Interviewer: The target is a cyanobacterial nucleotidyltransferase: MATNRDAEAILDIVDAAQQIQRAVRALTLEAFQSDREKQAAVLYFYIIIGEATKRVSTELRSQFPDIPWRDMAGLRDIAAHQYDRVDLETIWIITQTSIPDLLTRLEPLLEPPEESQ

The starting binder is an antibody Fv: VH: EVKLQESGPGLVAPSQSLSITCTVSGFSLLDYAVNWVRQPPGKGLEWLGMITRMSLKSYNSALKSRLSISKDNSKSQVFLKMNSLQTDDTARYYCARNLSRGEYFGLDYWGQGTSVTVSS VL: DIELTQSPASLAVSLGQRATISCRASKSVLKNGNEQLFWYQQKPGQPPKLLIYLASNRASGVPDRFWGSGSGTDFTLNIHPVEEEDAATYYCQHGDENVYTFGAGTKLEIK

Predicted structure:
Amino acid sequence: MATNRDAEAILDIVDAAQQIQRAVRALTLEAFQSDREKQAAVLYFYIIIGEATKRVSTELRSQFPDIPWRDMAGLRDIAAHQYDRVDLETIWIITQTSIPDLLTRLEPLLEPPEESQ
Amino acid sequence: EVKLQESGPGLVAPSQSLSITCTVSGFSLLDYAVNWVRQPPGKGLEWLGMITRMSLKSYNSALKSRLSISKDNSKSQVFLKMNSLQTDDTARYYCARNLSRGEYFGLDYWGQGTSVTVSS
Amino acid sequence: DIELTQSPASLAVSLGQRATISCRASKSVLKNGNEQLFWYQQKPGQPPKLLIYLASNRASGVPDRFWGSGSGTDFTLNIHPVEEEDAATYYCQHGDENVYTFGAGTKLEIK
Repeated sequence: MATNRDAEAILDIVDAAQQIQRAVRALTLEAFQSDREKQAAVLYFYIIIGEATKRVSTELRSQFPDIPWRDMAGLRDIAAHQYDRVDLETIWIITQTSIPDLLTRLEPLLEPPEESQ
Repeated sequence: EVKLQESGPGLVAPSQSLSITCTVSGFSLLDYAVNWVRQPPGKGLEWLGMITRMSLKSYNSALKSRLSISKDNSKSQVFLKMNSLQTDDTARYYCARNLSRGEYFGLDYWGQGTSVTVSS
Repeated sequence: DIELTQSPASLAVSLGQRATISCRASKSVLKNGNEQLFWYQQKPGQPPKLLIYLASNRASGVPDRFWGSGSGTDFTLNIHPVEEEDAATYYCQHGDENVYTFGAGTKLEIK
């Protein structure tokens, strides 16, 4: 069961993930590697995902063990630590494969509680 | 029916690059991290690096400048590349899966390994 | 990084006796209530096989004559009674999200 703080953190994660998808829409890897503005935006949103994940309660994390909570928290470090020597191919792969999967796994957390027992 | 299988070149000349592919089945790379470990003949196990469910990477600090790990989730393949090989890189190279989806750092399934000899 | 010191480097044990292998960590391996310490068996010509996870839990299919104990920094693997098929090298291992470390190994021989 999500708390208000958990719900806000989940919404921040989903919004940032969607912003990443919008930022790279219609780009190729080569275009992304040449566009410092897009790179900065994507890395910033990865930092947001990592920080918001740290606000998610242990209780919620244990209810949804299929969500890669530890990896999500680690996104802050890869984006922050590698800004001046960013492994753009890794960022691209995460964006193309892991972000859509993450959004799918987060969908149940966005739904209102059901009243049935 | 979890399986991991390494495929590599066998013999490599000094100063060349090594590429090994780990093909997995019975689980998804989106659900489990994979590690690379090597073992020189007659010696112990040396961790090389890992790639996580979301493609985050970590490397043995002594080897980091020569290592690159990547994966293709859709092909169920993990790749190890090592540059600037020397004879002391002769070893059996294994890929191995993490025990859990992220909280336990043990390795429950291992491939059979592939032997790599670095020799002129 | 955590260092793991295994002792002894080798031992010879008679059939039916107890083998005890020690693994000492340079600092605590406890994380979120779990001892992140693992034991492996490696027979000649084979990959390592997970025996014990989280210090004391037997992996699937591992006989109950193998058991692990310890906490914090001091851990043991016990084998009793030792059988012929237990001749192997045993490794302890620690890991976290950044680095994995193996002990140097302990070779068990049957007298």

Where does it sit?

Designer: On a mostly helical surface that includes R70, D71, M72, S98 and R105, with an adjoining loop from P65 to P68. Target residues go unprefixed, while H: and L: mark the antibody's heavy and light chains, each numbered sequentially. All structures and changes in binding here are computed, not measured. Each mutant is built on the template, meaning the best design so far.

Interviewer: H:F105, in CDR-H3, lies against R70. Is H:F105L predicted to bind worse than the template?

Designer: No, they're comparable, and the template stays. Leucine also rests on R70, so the aromatic ring seems dispensable.

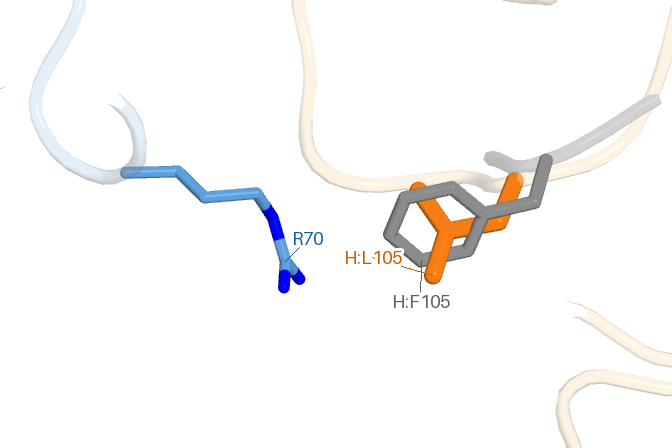
H:F105L beside R70, with the old side chain gray, the new one orange and target residues blue. Throughout, dashed lines are the polar contacts of just the one model drawn; the discussion ignores those that don't recur across predictions.

Interviewer: H:D31, in CDR-H1, forms a salt bridge with R105. Say what H:D31Q does to the interaction.

Designer: It loosens the predicted interaction greatly, leaving no reliable placement for the antibody. Glutamine is neutral and longer, and either difference could spoil the pairing with arginine.

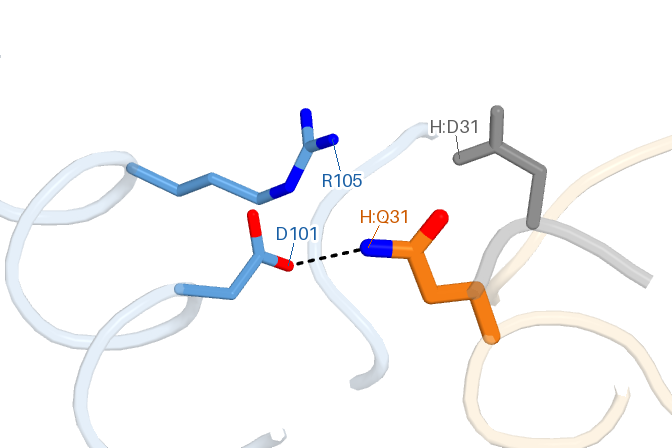
H:D31Q with D101 and R105.

Interviewer: H:L30 touches D101. H:R53, in CDR-H2, lies on P68 near R105, hydrogen bonds to the D66 backbone, and bonds to D71 through its own backbone. After H:L30K with H:R53N, does predicted binding go down?

Designer: Yes, a long way, and the complex becomes uncertain. Asparagine may fall short of D66, or lysine may be repelled by R105. This mutant can't separate the two.

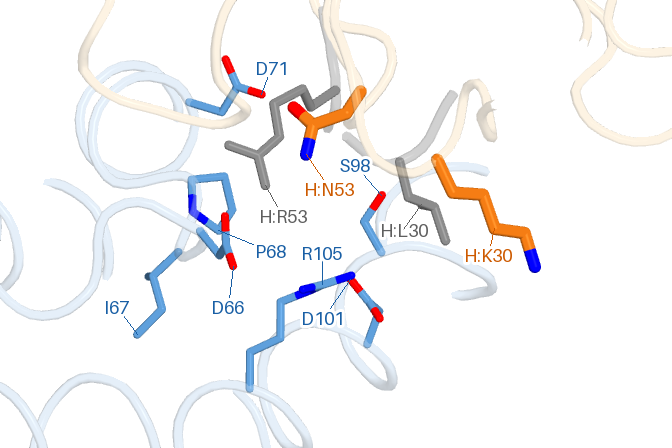
H:L30K and H:R53N with D66, P68, D71, D101 and R105.

Interviewer: H:T52, in CDR-H2, hydrogen bonds to D71. Is H:T52I a worse binder in the predictions?

Designer: Yes, far worse, with no dependable pose. Isoleucine lacks the hydroxyl and adds bulk, which probably leaves the D71 carboxylate crowded and short of a partner.

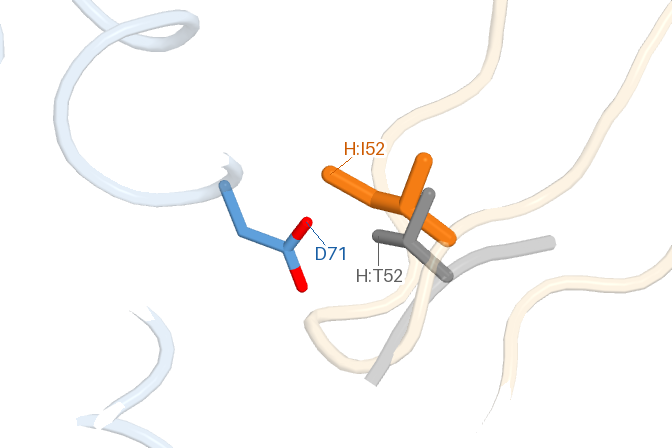
H:T52I beside D71.

Interviewer: Back to H:R53, which reaches over P68 to the D66 backbone. What does H:R53K alone do?

Designer: It weakens the modelled interaction severely, and no convincing arrangement emerges. Lysine keeps the charge, so what matters is probably arginine's reach and its flat, hydrogen-donating guanidinium group.

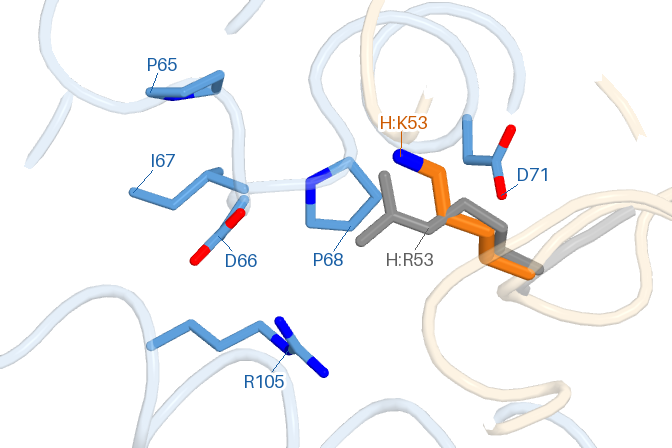
H:R53K with D66, P68, D71 and R105.

Interviewer: H:K57, in CDR-H2, forms a salt bridge with D87 and both touches and hydrogen bonds to T90. H:G102, in CDR-H3, grazes R70. Does predicted binding drop with H:K57T plus H:G102A?

Designer: Yes, it drops. Neither new residue keeps a lasting hold on the target, although H:T52 now presses against D71. Losing lysine's contacts is a plausible cause, but alanine could also constrain the loop.

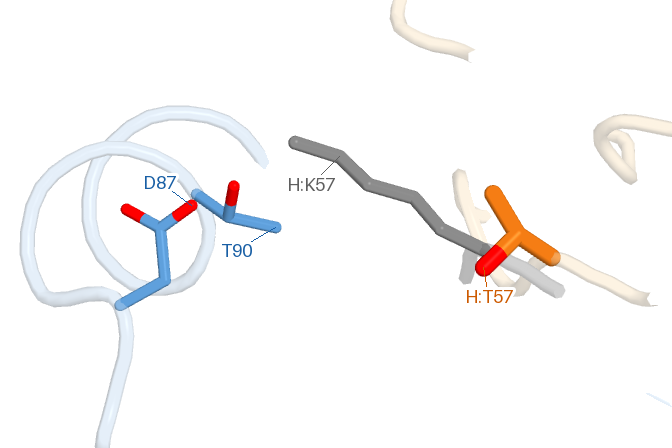
H:K57T with D87 and T90.

Interviewer: H:E103, in CDR-H3, forms a salt bridge with R70. Is H:E103N expected to bind worse than the template?

Designer: Yes, much worse, and its position on the target is unresolved. Shorter and uncharged, asparagine presumably can't hold R70 as glutamate does in this template.

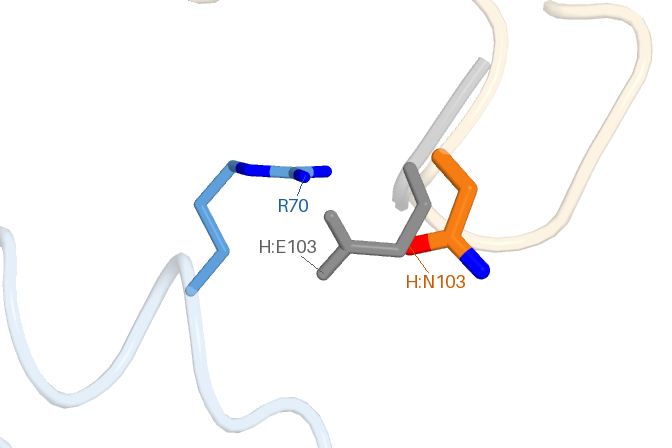
H:E103N beside R70.

Interviewer: H:F105 still rests on R70. Say what H:F105N does to the interaction.

Designer: It tightens the predicted interaction, and this mutant becomes the template. Asparagine hydrogen bonds to R70. Elsewhere H:T52 settles against D71, and H:K57 loses its bridge to D87. Since leucine changed little, the gain likely comes from offering arginine a polar partner.

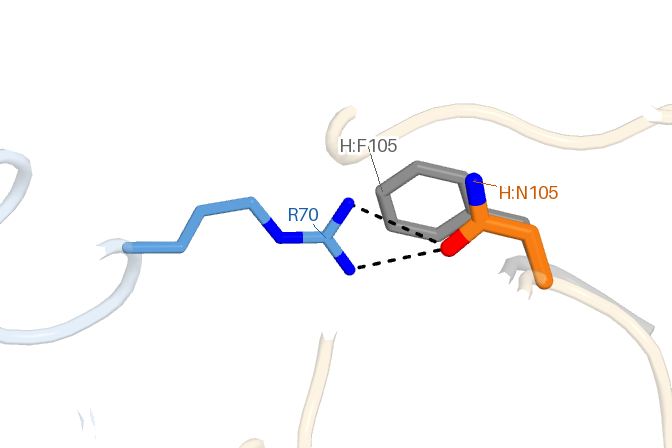
H:F105N beside R70.

Interviewer: H:M54, in CDR-H2, nestles among P68, D71, M72, L75 and S98, its backbone bonded to D71. H:S55 brushes T90, I93 and I94. After H:M54N with H:S55W, does computed binding go down?

Designer: Yes, steeply, with no trustworthy pose. Asparagine may suit that largely nonpolar pocket poorly, and tryptophan may be too big for its spot. Either could be responsible.

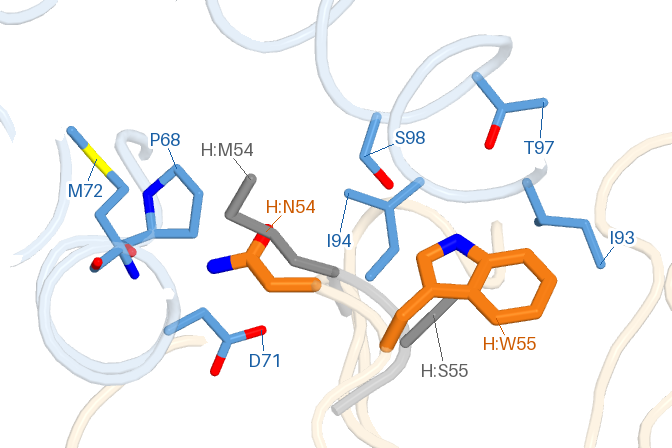
H:M54N and H:S55W, laid onto the template's pose, with P68, D71, M72, I93, I94 and S98.

Interviewer: H:D31 is still paired with R105. Is H:D31W predicted to be worse than the template?

Designer: Yes, by a wide margin, and the antibody has no clear placement. Tryptophan can stack on arginine in some settings, but here a bulky ring apparently can't replace a small acid.

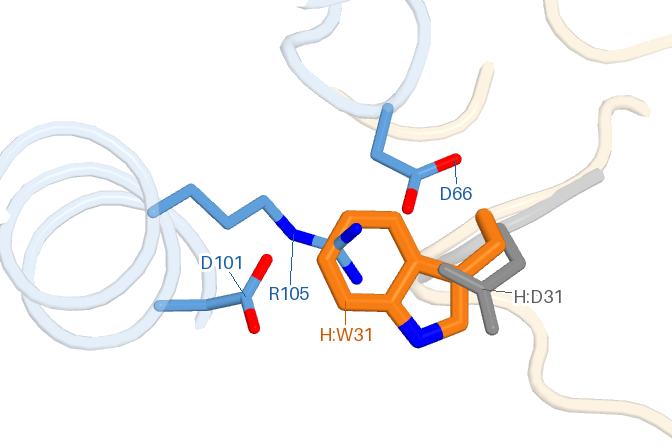
H:D31W, laid onto the template's pose, with D66, D101 and R105.

Interviewer: What does H:M54N do by itself, in the pocket around P68, M72 and L75?

Designer: It loosens the predicted interaction drastically, again without a credible complex. So this replacement does harm even without the tryptophan, probably because a short polar amide can't fill the space methionine occupies.

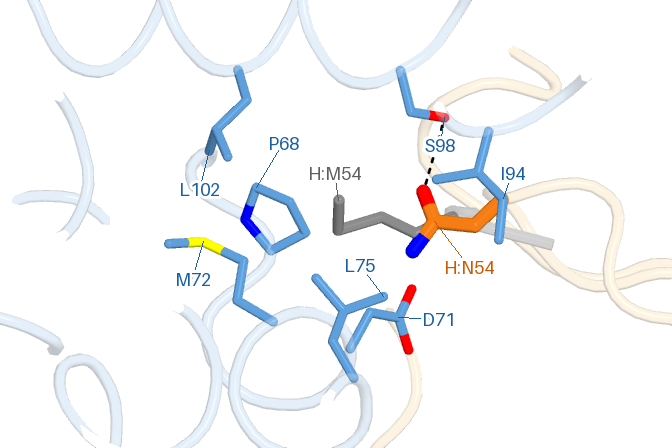
H:M54N with P68, D71, M72, L75, S98 and L102.

Interviewer: L:N98, in CDR-L3, has no consistent contact with the target. After L:N98F, does predicted binding go down?

Designer: No, it goes up, giving a new template. Phenylalanine lies on G74, and the L:E97 backbone gains a hydrogen bond to R70. Glycine has no side chain, so it likely leaves an exposed patch of helix that a ring can cover.

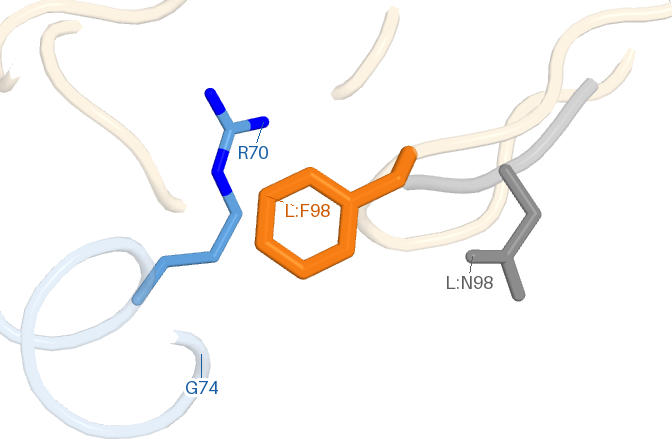
L:N98F with R70 and G74.

Interviewer: H:M54 now touches P68, D71, M72, S98 and L102, with backbone bonds to D71 and S98. H:R101, in CDR-H3, forms a salt bridge with D66 near R105. Is H:M54A with H:R101E worse in the predictions?

Designer: Yes, far worse, and no pose is reliable. Alanine would leave the pocket mostly empty, while glutamate would face D66 with the same charge. Their separate costs are unknown.

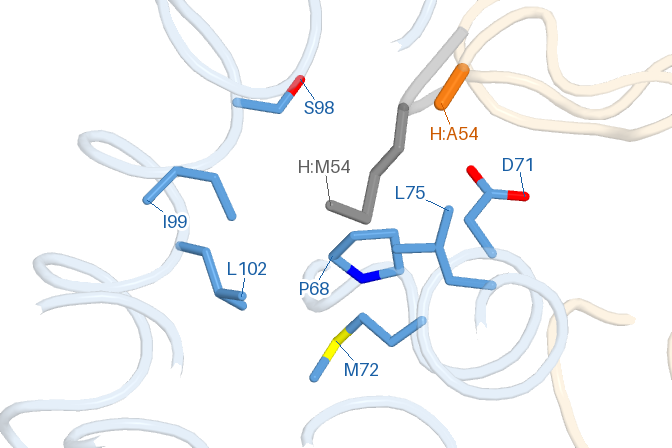
H:M54A with P68, D71, M72, L75, S98 and L102.

Interviewer: H:R53 still bonds to the D66 backbone, and L:F98 covers G74. Say what H:R53M with L:F98N does.

Designer: It greatly loosens the modelled interaction. Methionine keeps the P68 contact and the backbone bond to D71, but not the bond to D66, and asparagine leaves G74. Also gone are H:L30's contact with D101 and the backbone bonds from H:M54 to S98 and L:E97 to R70. Undoing the phenylalanine gain probably explains part of the loss, and the missing guanidinium may add to it.

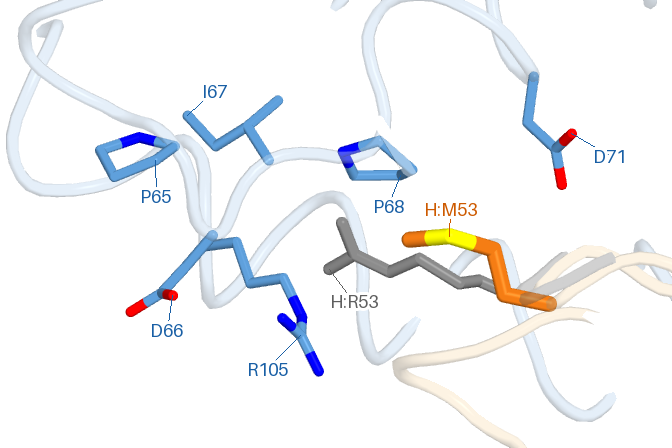
H:R53M with D66, P68, D71 and R105.

Interviewer: Take H:D31 and its bridge to R105 again. With H:D31E, does predicted binding fall?

Designer: Yes, sharply, even though the bridge survives. H:L30 leaves D101, H:R101 is no longer close to R105, and L:Y100 gains a hydrogen bond to R70. Those contacts don't readily explain so large a loss. Together with glutamine and tryptophan, it suggests that aspartate's short length matters.

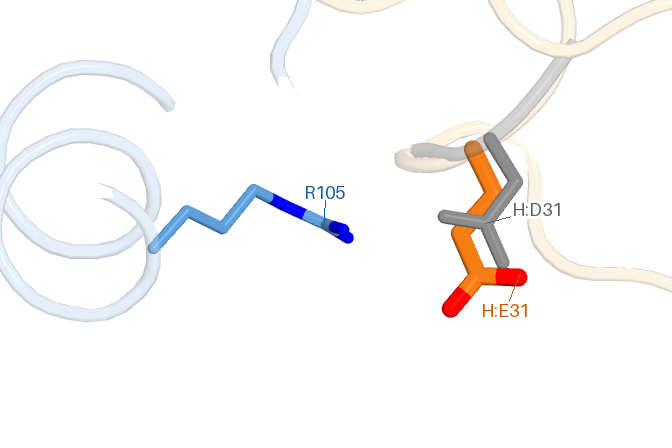
H:D31E beside R105.

Interviewer: H:L30 leans on D101, and H:S55 skims T90, I93, I94 and S98. Is H:L30T with H:S55V expected to bind worse than the template?

Designer: No, it's predicted to be better, and it becomes the template. Threonine hydrogen bonds to R105, and valine sits against I93. L:Y100 also bonds to R70, though H:D31 comes near the like-charged D66. A hydroxyl suits arginine and a small hydrophobe suits isoleucine, but neither replacement can take the credit alone.

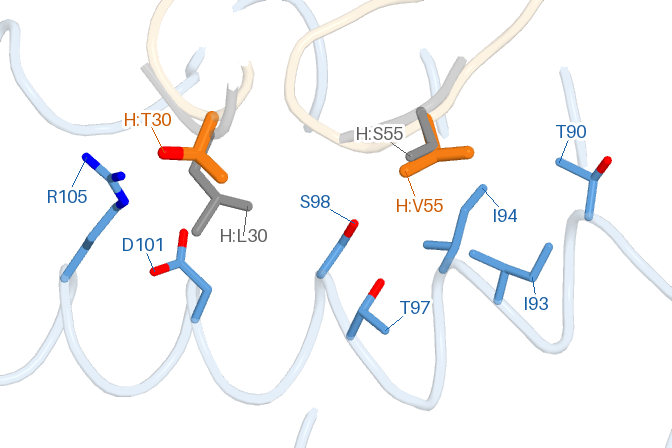
H:L30T and H:S55V with I93, I94, D101 and R105.

Interviewer: H:G102 only grazes R70. What does H:G102Q do to the interaction?

Designer: Nothing notable; the predicted interaction holds, and the template stays. Glutamine touches P65 and hydrogen bonds to the backbones of P65, I67 and W69. Perhaps those bonds only repay the cost of displacing water and losing glycine's flexibility.

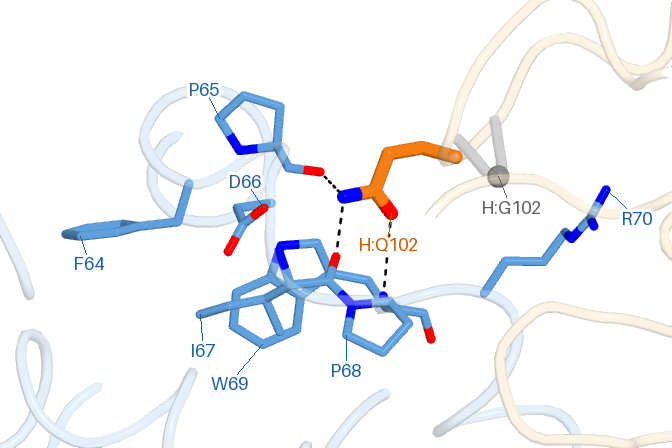
H:G102Q with P65, I67, W69 and R70.

Interviewer: Which design is best overall?

Designer: The one carrying H:L30T, H:S55V, H:F105N and L:N98F, which has a confidently modelled interface and is predicted to bind far better than the start: VH: EVKLQESGPGLVAPSQSLSITCTVSGFSLTDYAVNWVRQPPGKGLEWLGMITRMVLKSYNSALKSRLSISKDNSKSQVFLKMNSLQTDDTARYYCARNLSRGEYNGLDYWGQGTSVTVSS VL: DIELTQSPASLAVSLGQRATISCRASKSVLKNGNEQLFWYQQKPGQPPKLLIYLASNRASGVPDRFWGSGSGTDFTLNIHPVEEEDAATYYCQHGDEFVYTFGAGTKLEIK

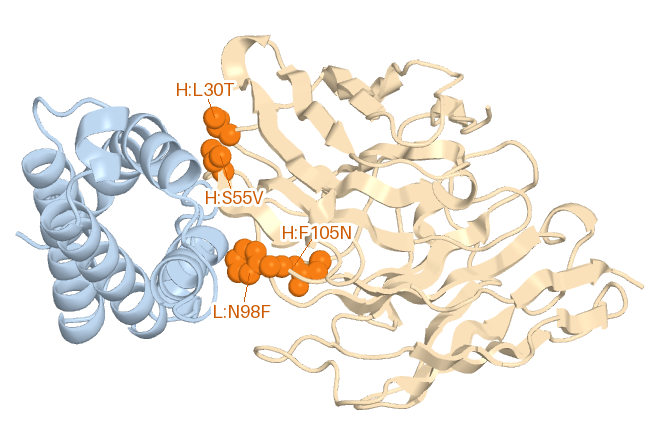
The final complex, with the target pale blue, the binder pale orange and side chains that differ from the start as orange spheres.

Interviewer: What does this target want from a binder?

Designer: The predictions favor a CDR-H2 core with a hydroxyl at H:52 for D71, arginine at H:53 reaching the D66 backbone, and methionine at H:54 filling the pocket by P68, M72 and L102. Around it, they favor aspartate at H:31 for R105, a hydrogen-bonding partner for R70 at H:105, and an aromatic ring at L:98 over G74. Threonine at H:30 and valine at H:55 help as a pair.

H:E103 is worth keeping, since replacing it is costly early on, although its bridge to R70 is absent from the final model. H:K57 at T90 and H:R101 at D66 also seem worth keeping, on the weaker evidence of paired replacements.

The predictions argue against losing the H:52 hydroxyl or putting a short polar residue in the methionine pocket. They also warn against trusting a replacement because it conserves charge, as H:R53K and H:D31E show, or because it adds hydrogen bonds, as H:G102Q shows.